The target is a bacterial Asp23/Gls24 family envelope stress response protein.

Target sequence: MTENSRPPGKTTIAPEVLVSVARLTALGVPGVNRLATIPSEVERFFSRGMSEGIKITVENDHVYIDLYVILNRDVKVREVCRAIQQQVARAVSELVGMEVGRVNVHVEDVETGVTAN

Starting minibinder sequence: DNNPKLEFDSNSIFLRIILALLENFREKADSEDMKRMFKSLIEEAEELLKKNASDDEVKKFVEKIKELFKKFGFIHEDQ

This is the structural model for those sequences.
Amino acid sequence: MTENSRPPGKTTIAPEVLVSVARLTALGVPGVNRLATIPSEVERFFSRGMSEGIKITVENDHVYIDLYVILNRDVKVREVCRAIQQQVARAVSELVGMEVGRVNVHVEDVETGVTAN
Amino acid sequence: DNNPKLEFDSNSIFLRIILALLENFREKADSEDMKRMFKSLIEEAEELLKKNASDDEVKKFVEKIKELFKKFGFIHEDQ
């Protein structure tokens, strides 16, 4: 029973491309100010790669995304978060062609004043 | 009932996101052929935004971008 030459039918992606898609998509939703930074104590103890407010895990051919965002003042937070989830899932599914398992949006703060780069 | 609703035009938001992605990738492109390709895609996205393109037109454009991502090695599919 030799099963040879069955090519794997799967999609692989450069990780920086997936991060770029998620980052730029979240930032493109009206009401999003910027991505938050994640506390380094958490990274040191249990997590790696959360410094940019984006955590992406690929498991069983599904993409799981956690986004940590700062929103603009005077936005409807629930509506903005829903839009982030929808647009990020759409971009990953349609532009990258990977299945999205979950997109979690964590609002870390609401902008209280003008913040420049 | 009488509460105003916040409306997000998902295609307009999506196309603006695609514009941002294309501009980012164009800036990072290593070859003039890729830079020209991304510039052409950006112009097409801008036209689709201006005319309030239909769902079908947006889907075809997105498929075109996905195929180009595969062609230039951003994503790989085994055959």

All structures and changes in binding described here are computed predictions, not measurements.

## Design 1

In the starting binder, Phe8 rests on target Pro30, Ile13 on target Pro30 and Gln87, Phe25 on target Ser20, and Lys66 on target Leu95. What follows from mutating Phe8 to His, Ile13 to Leu, Phe25 to Leu and Lys66 to Ile?

Predicted binding is greatly reduced, and the starting design remains the current lead. No reliable bound arrangement emerges, so the contacts cannot show which mutation matters.

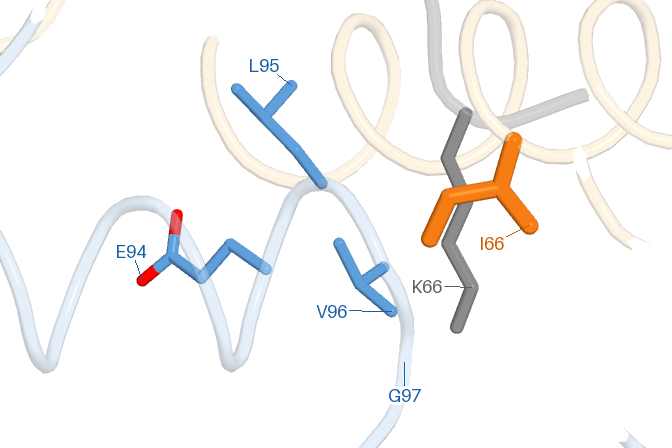
Lys66 to Ile near target Leu95 and Val96, with the old side chain gray, the new one orange and target residues blue. Dashes in these pictures mark polar contacts in a single prediction; the text counts only contacts that most of the models share.

## Design 2

Binder Ile17, in helix 1, packs against target Thr25, Gly28 and Gln87. In the loops, Leu6 grazes target Lys76 and Glu79, Asp78 grazes target Lys10, and Gln79 has no lasting contact. How do Leu6 to Tyr, Ile17 to Thr, Asp78 to Tyr and Gln79 to Tyr fare?

They reduce predicted binding. Thr17 meets target Leu24 and hydrogen-bonds to target Thr25, and Tyr6 reaches target Val75, but the other tyrosines find no partner. Binder Phe74 loses its backbone hydrogen bond with target Ala14. Threonine may be a poor replacement for isoleucine's nonpolar bulk.

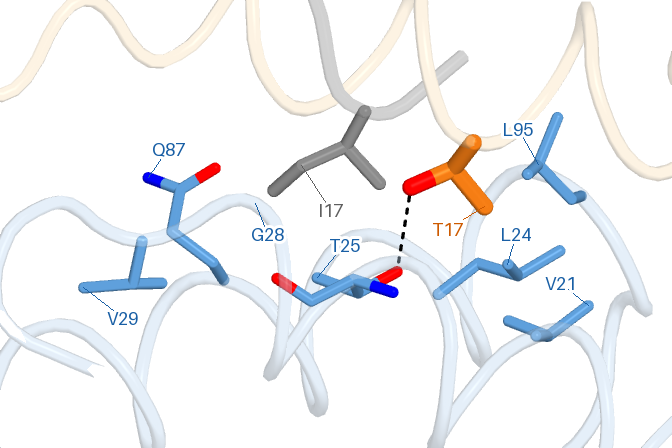
Ile17 to Thr among target Leu24, Thr25, Gly28 and Gln87.

## Design 3

In helix 1, Ile13 contacts target Pro30 and Gln87, while Phe14 lies across target Arg90, Ala91 and Glu94. What do Ile13 to Leu and Phe14 to Ile do?

Predicted binding is sharply reduced, and the binder cannot be placed with confidence. Both replacements are hydrophobic, which suggests that shape matters at one or both positions.

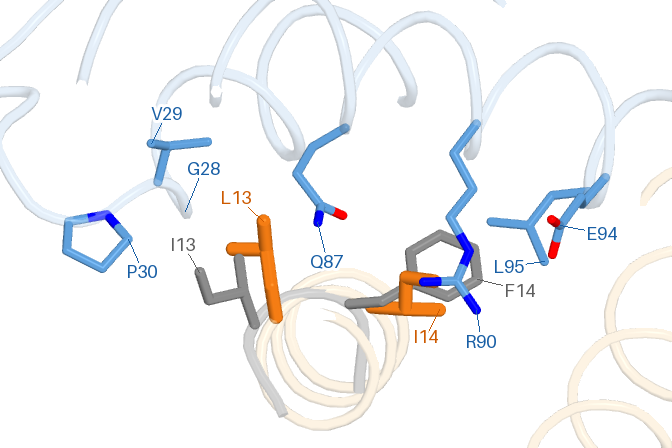
Ile13 to Leu and Phe14 to Ile, overlaid on the earlier pose near target Pro30 and Arg90.

## Design 4

Binder Phe14 covers target Arg90, Ala91 and Glu94. Loop residue Phe74 touches target Val17 and shares a backbone hydrogen bond with target Ala14. What happens with Phe14 to Leu and Phe74 to Gly?

The pair greatly reduces predicted binding and leaves no dependable pose. Losing both rings probably removes useful packing, and glycine may also loosen the loop.

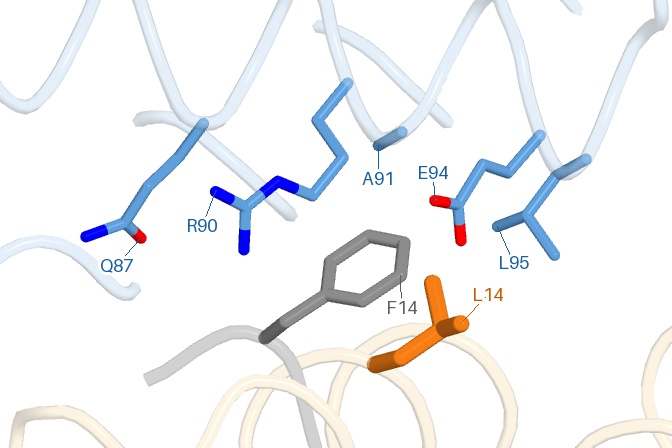
Phe14 to Leu beside target Arg90, Ala91 and Glu94.

## Design 5

Ile18 in helix 1 only brushes target Leu95, and Glu46 in helix 2 makes no regular contact. What is the effect of Ile18 to Leu with Glu46 to Lys?

Predicted binding is improved, and both mutations enter the current lead. Leu18 settles against target Leu95 and Lys46 stays out of contact, while binder Phe14 loses its packing with target Glu94. Leucine branches farther from the backbone and may reach the target more easily, although neither mutation is tested alone.

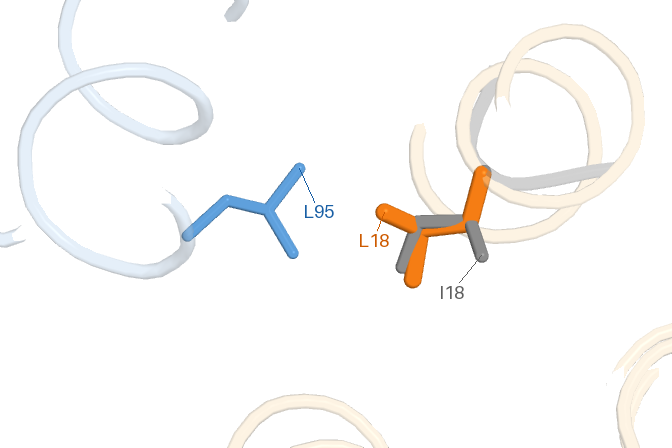
Ile18 to Leu next to target Leu95.

## Design 6

In the current lead, Ala20 skims target Leu24 and Phe25 leans on target Val17. How does helix 1 respond to Ala20 to Leu and Phe25 to Tyr?

Predicted binding is reduced. Leu20 only grazes target Leu24 and Gly28, while Tyr25 trades its packing for a hydrogen bond to target Ser20. Binder Val62 and Lys66 also lose hold of target Leu95, so the new bond probably fails to repay the lost packing.

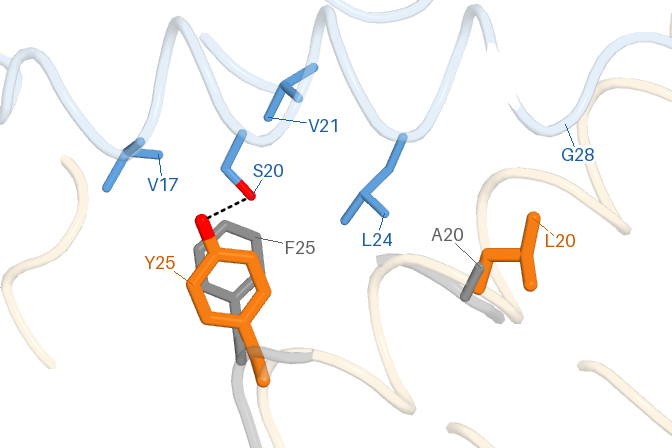
Ala20 to Leu and Phe25 to Tyr along target Val17, Ser20 and Leu24.

## Design 7

Binder Glu7 has no stable target partner, and Phe69 in helix 3 lightly touches target Leu95. What comes of Glu7 to Lys and Phe69 to Asp?

Predicted binding is much reduced. Neither new residue engages the target. Binder His76 gains contacts, but Val62 parts from target Leu95 and Ile17 from target Gly28. A charge replacing the ring may disturb the binder's own packing near this hydrophobic patch.

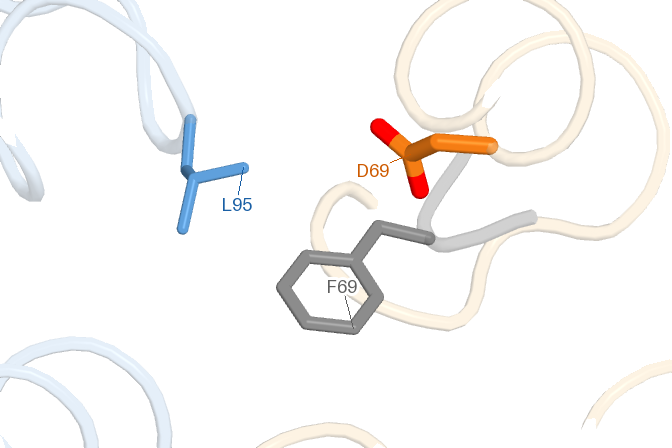
Phe69 to Asp near target Leu95.

## Design 8

Binder Ile13 sits against target Pro30 and Gln87, and binder Arg16 just reaches the same proline. Where do Ile13 to Ser and Arg16 to Glu leave the design?

Its predicted binding is greatly reduced. Both positions lose contact, and binder Ser10 loses its hydrogen bonds to target Gln87 and Arg90. A small polar serine at position 13 probably cannot anchor this end of the helix.

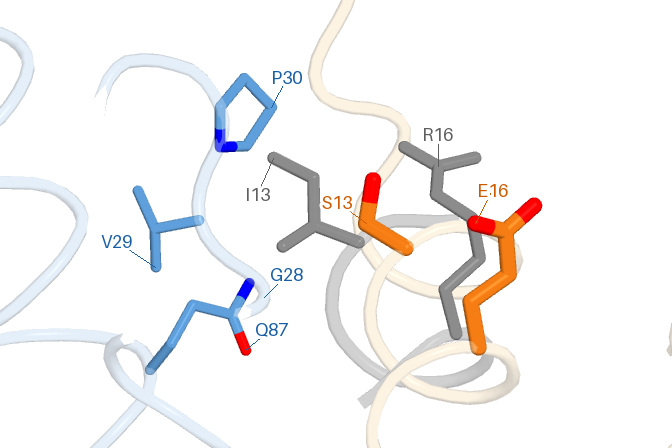
Ile13 to Ser and Arg16 to Glu near target Pro30 and Gln87.

## Design 9

Midway along helix 1, Ile17 meets target Thr25, Gly28 and Gln87, and Leu21 meets target Val21 and Leu24. What results from Ile17 to Leu and Leu21 to Pro?

A large reduction in predicted binding follows. Leu17 keeps the old partners and adds target Val29, but Pro21 retains only target Leu24. Binder Ile13 leaves target Pro30, and Ser10 loses its backbone bond to target Gln87. Proline lacks the amide hydrogen a helix uses and may distort this one.

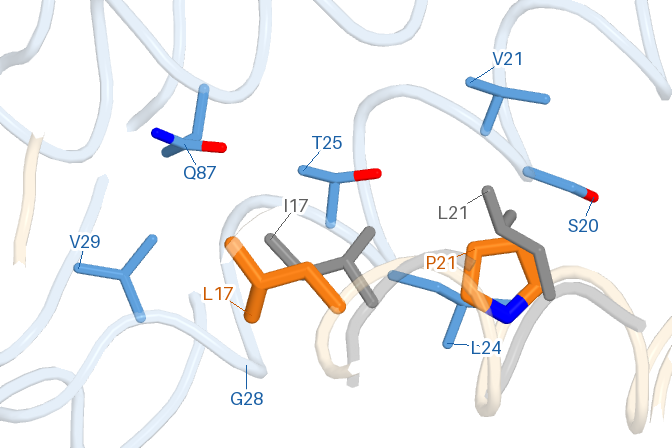
Ile17 to Leu and Leu21 to Pro facing target Val21, Leu24 and Thr25.

## Design 10

Binder Glu7 makes no lasting contact, whereas Phe74 packs against target Val17 and bonds to the backbone of target Ala14. How do Glu7 to Gln and Phe74 to Asn perform?

Predicted binding is strongly reduced. The binder shifts, Asn74 lies against target Lys10, and the backbone pairing of binder His76 with target Thr12 breaks. Although binder Phe69 and Phe72 move onto target Val17, the ring at 74 seems to help keep the adjoining strand aligned.

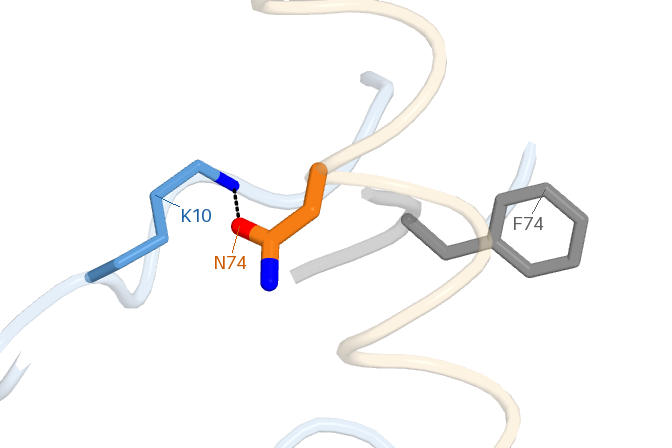
Phe74 to Asn near target Lys10, with the old binder overlaid on the new pose.

## Design 11

Binder Phe25 touches target Val17, and Lys70 has no regular partner. In the binder's strand, His76 pairs with the backbone of target Thr12 and Glu77 rests on target Thr11. What about Phe25 to Leu, Lys70 to Ile, His76 to Leu and Glu77 to His?

Together they greatly reduce predicted binding. Without a trustworthy pose, the cause remains unresolved.

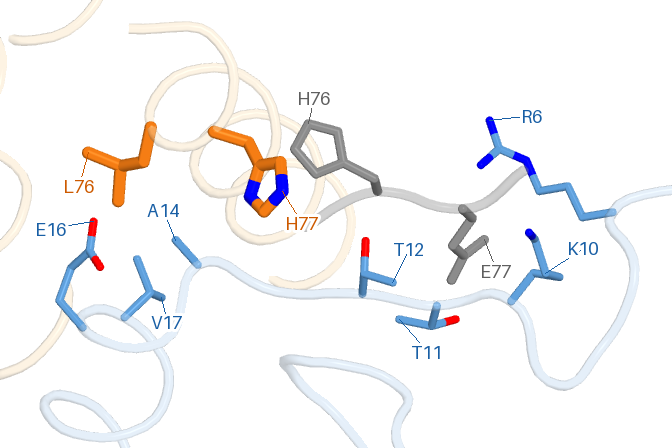
His76 to Leu and Glu77 to His, overlaid on the earlier pose near target Thr11 and Thr12.

## Design 12

Lys66 in helix 3 lies against target Leu95, while binder Phe74 engages target Ala14 and Val17. What changes with Lys66 to Arg and Phe74 to Tyr?

Predicted binding is improved, making this the current lead. Arg66 keeps the packing and hydrogen-bonds to the backbone of target Leu95 and Val96, while Tyr74 preserves phenylalanine's contacts. Arginine's ability to donate bonds to backbone carbonyls may explain the gain, though tyrosine could contribute.

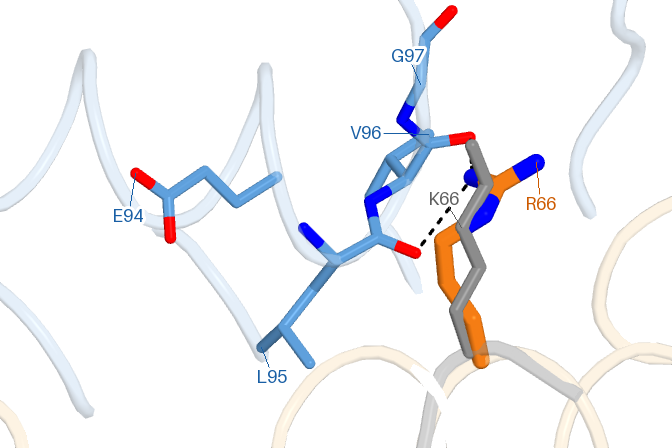
Lys66 to Arg beside target Leu95, Val96 and Gly97.

## Design 13

Binder Asn11 hydrogen-bonds to target Arg90, Val62 contacts target Glu94 and Leu95, Ile75 contacts target Ile13, and Asp55 has no steady partner. How do Asn11 to Asp, Asp55 to His, Val62 to Ala and Ile75 to Val turn out?

They improve predicted binding, and all four join the current lead. Asp11 forms a salt bridge with target Arg90, which His55 brushes. Val75 fits against target Ile13 and Val96, and binder Phe14 regains target Glu94. Ala62 keeps only light contact, and Arg66 loses its hydrogen bonds to the target backbone. The charge pair is a plausible source of the gain, but it is not isolated.

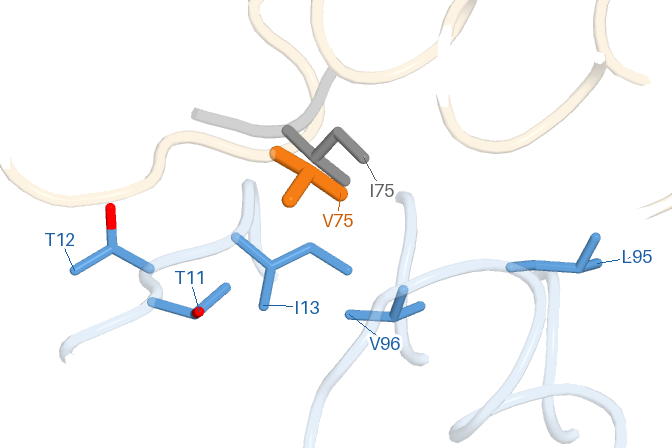
Ile75 to Val near target Ile13 and Val96.

## Design 14

Binder Ala20 grazes target Leu24, Lys28 sits near the similarly charged target Arg23, Arg66 packs against target Leu95 and Gly97, and Glu77 skims target Lys10 and Thr11. What do Ala20 to Pro, Lys28 to Glu, Arg66 to Lys and Glu77 to Asp bring?

Predicted binding is reduced. Glu28 removes the like-charge pairing but, like Asp77, holds no contact. Lys66 rests on target Leu95 and Val96, and Pro20 still grazes target Leu24. Binder Phe25 slips off target Ser20, perhaps because proline strains helix 1.

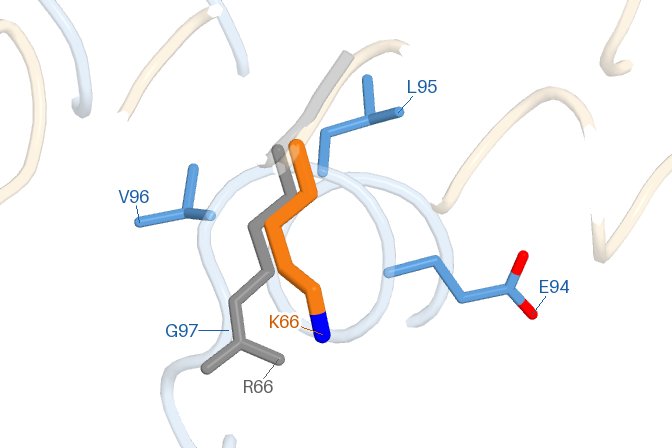
Arg66 to Lys beside target Leu95, Val96 and Gly97.

## Design 15

Met34 in helix 2 has no persistent target contact. Binder Tyr74 lies on target Val17 and bonds to the backbone of target Ala14. What follows Met34 to Glu and Tyr74 to Leu?

The result is reduced predicted binding. Leu74 still reaches target Val17 but lacks the backbone bond, and binder Phe25 loses target Ser20. A ring may seat the loop better, though Glu34 could also unsettle the binder's fold.

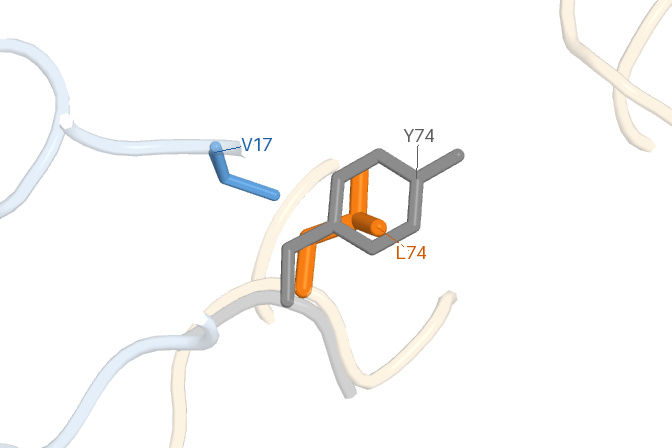
Tyr74 to Leu next to target Val17.

## Design 16

Binder Ile13 presses on target Pro30 and Gln87, and Tyr74 engages target Ala14 and Val17. What if Ile13 to Thr accompanies Tyr74 to Leu?

Predicted binding is greatly reduced. Leu74 keeps both interactions this time, while Thr13 only skims target Gly28, Pro30 and Gln87. Design 15 shares Leu74 and loses less, which points to position 13 as the likelier cause.

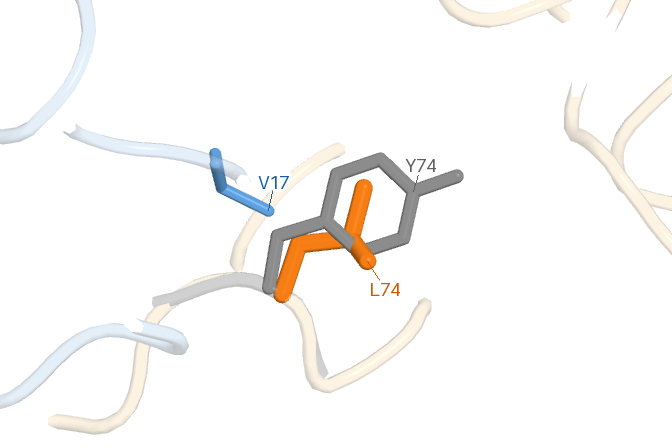
Tyr74 to Leu shown with target Val17.

## Design 17

Binder Ser10 hydrogen-bonds to target Gln87, Leu21 covers target Val21 and Leu24, Phe25 covers target Val17 and Ser20, and Asp78 pairs with the backbone of target Lys10. How do Ser10 to Asn, Leu21 to Ser, Phe25 to Asn and Asp78 to Phe fare?

They sharply reduce predicted binding, and no convincing complex emerges. Making the hydrophobic face of helix 1 polar is a likely cause, though there are no contacts to confirm it.

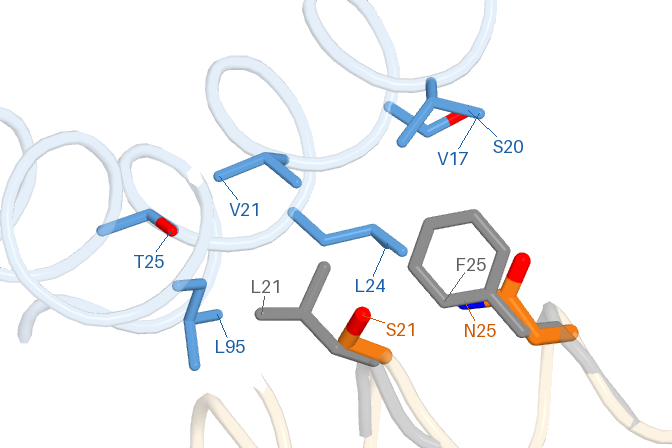
Leu21 to Ser and Phe25 to Asn, overlaid on the earlier pose near target Val17, Val21 and Leu24.

## Design 18

Binder Phe69 now packs against target Leu95, and His76 is hydrogen-bonded to target Thr12. What is the effect of Phe69 to Met and His76 to Lys?

Predicted binding is reduced. Met69 keeps the packing and Lys76 keeps the backbone pairing, but histidine's additional bonding to target Thr12 disappears, as does binder Phe25's contact with target Ser20. These losses, or the greater flexibility of the new side chains, may be responsible.

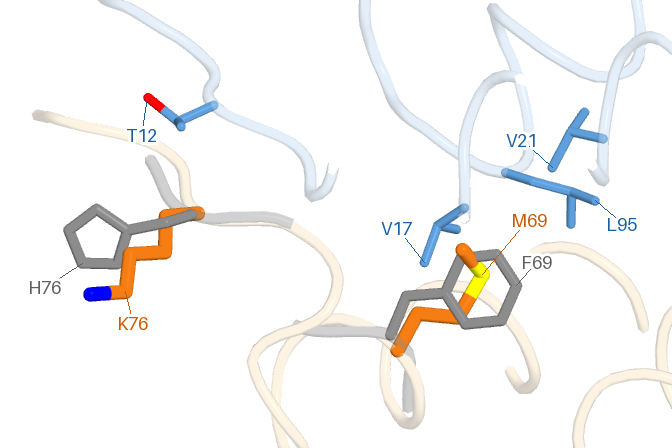
Phe69 to Met and His76 to Lys with target Thr12 and Leu95.

## Design 19

Binder Asp11 pairs with target Arg90, Leu21 contacts target Val21 and Leu24, Ile65 contacts target Leu95, and Tyr74 engages target Ala14 and Val17. What happens with Asp11 to Glu, Leu21 to Ala, Ile65 to Met and Tyr74 to Arg?

Predicted binding is greatly reduced, and the binder changes position. Glu11 keeps the salt bridge and Met65 the packing, but Ala21 merely brushes target Leu24, and Arg74 only grazes target Thr12. Lost hydrophobic contact at positions 21 and 74 is the probable reason.

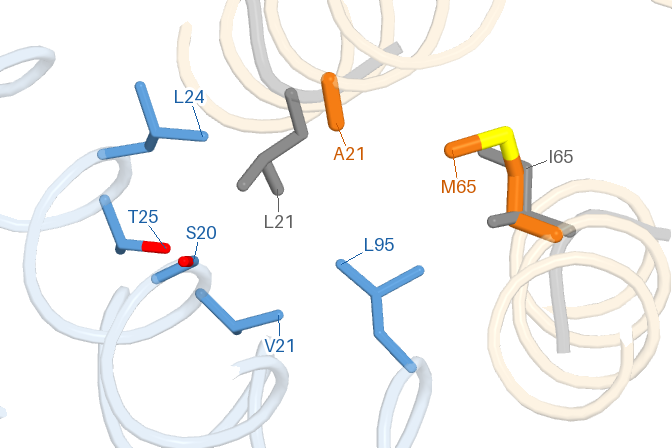
Leu21 to Ala and Ile65 to Met near target Val21, Leu24 and Leu95.

## What this target wants

Design 13 is the best overall, with a confidently modelled interface and predicted binding greatly improved over the start. It carries Asn11 to Asp, Ile18 to Leu, Glu46 to Lys, Asp55 to His, Val62 to Ala, Lys66 to Arg, Phe74 to Tyr and Ile75 to Val.

Final sequence: DNNPKLEFDSDSIFLRILLALLENFREKADSEDMKRMFKSLIEEAKELLKKNASHDEVKKFAEKIRELFKKFGYVHEDQ

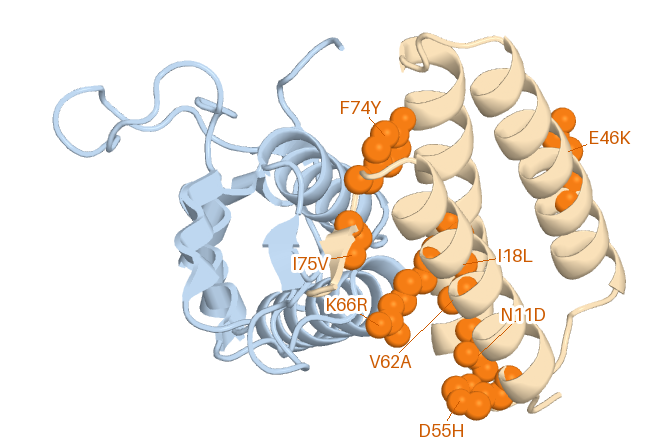
The final complex, with the target pale blue, the binder pale orange and side chains that differ from the start as orange spheres.

The predictions favor a hydrophobic face on binder helix 1: Ile13 against target Pro30 and Gln87, Phe14 across target Arg90, Ala91 and Glu94, and Ile17, Leu21 and Phe25 along the target helix from Val17 to Gly28. Beside this face, an acidic residue at binder position 11 complements target Arg90, and binder Ser10 hydrogen-bonds to target Gln87.

They also favor surrounding target Leu95 with binder Leu18, Ile65, Phe69 and the long side chain of Arg66. An aromatic residue at binder position 74 suits target Val17, followed by a strand with nonpolar Val75 and with His76 paired to target Thr12.

Since the mutations come in groups, individual preferences remain inferences. The predictions argue against small or polar residues at binder positions 13, 17 and 21, proline within helix 1, a charge at 69, and loss of the rings at 14, 25 and 74.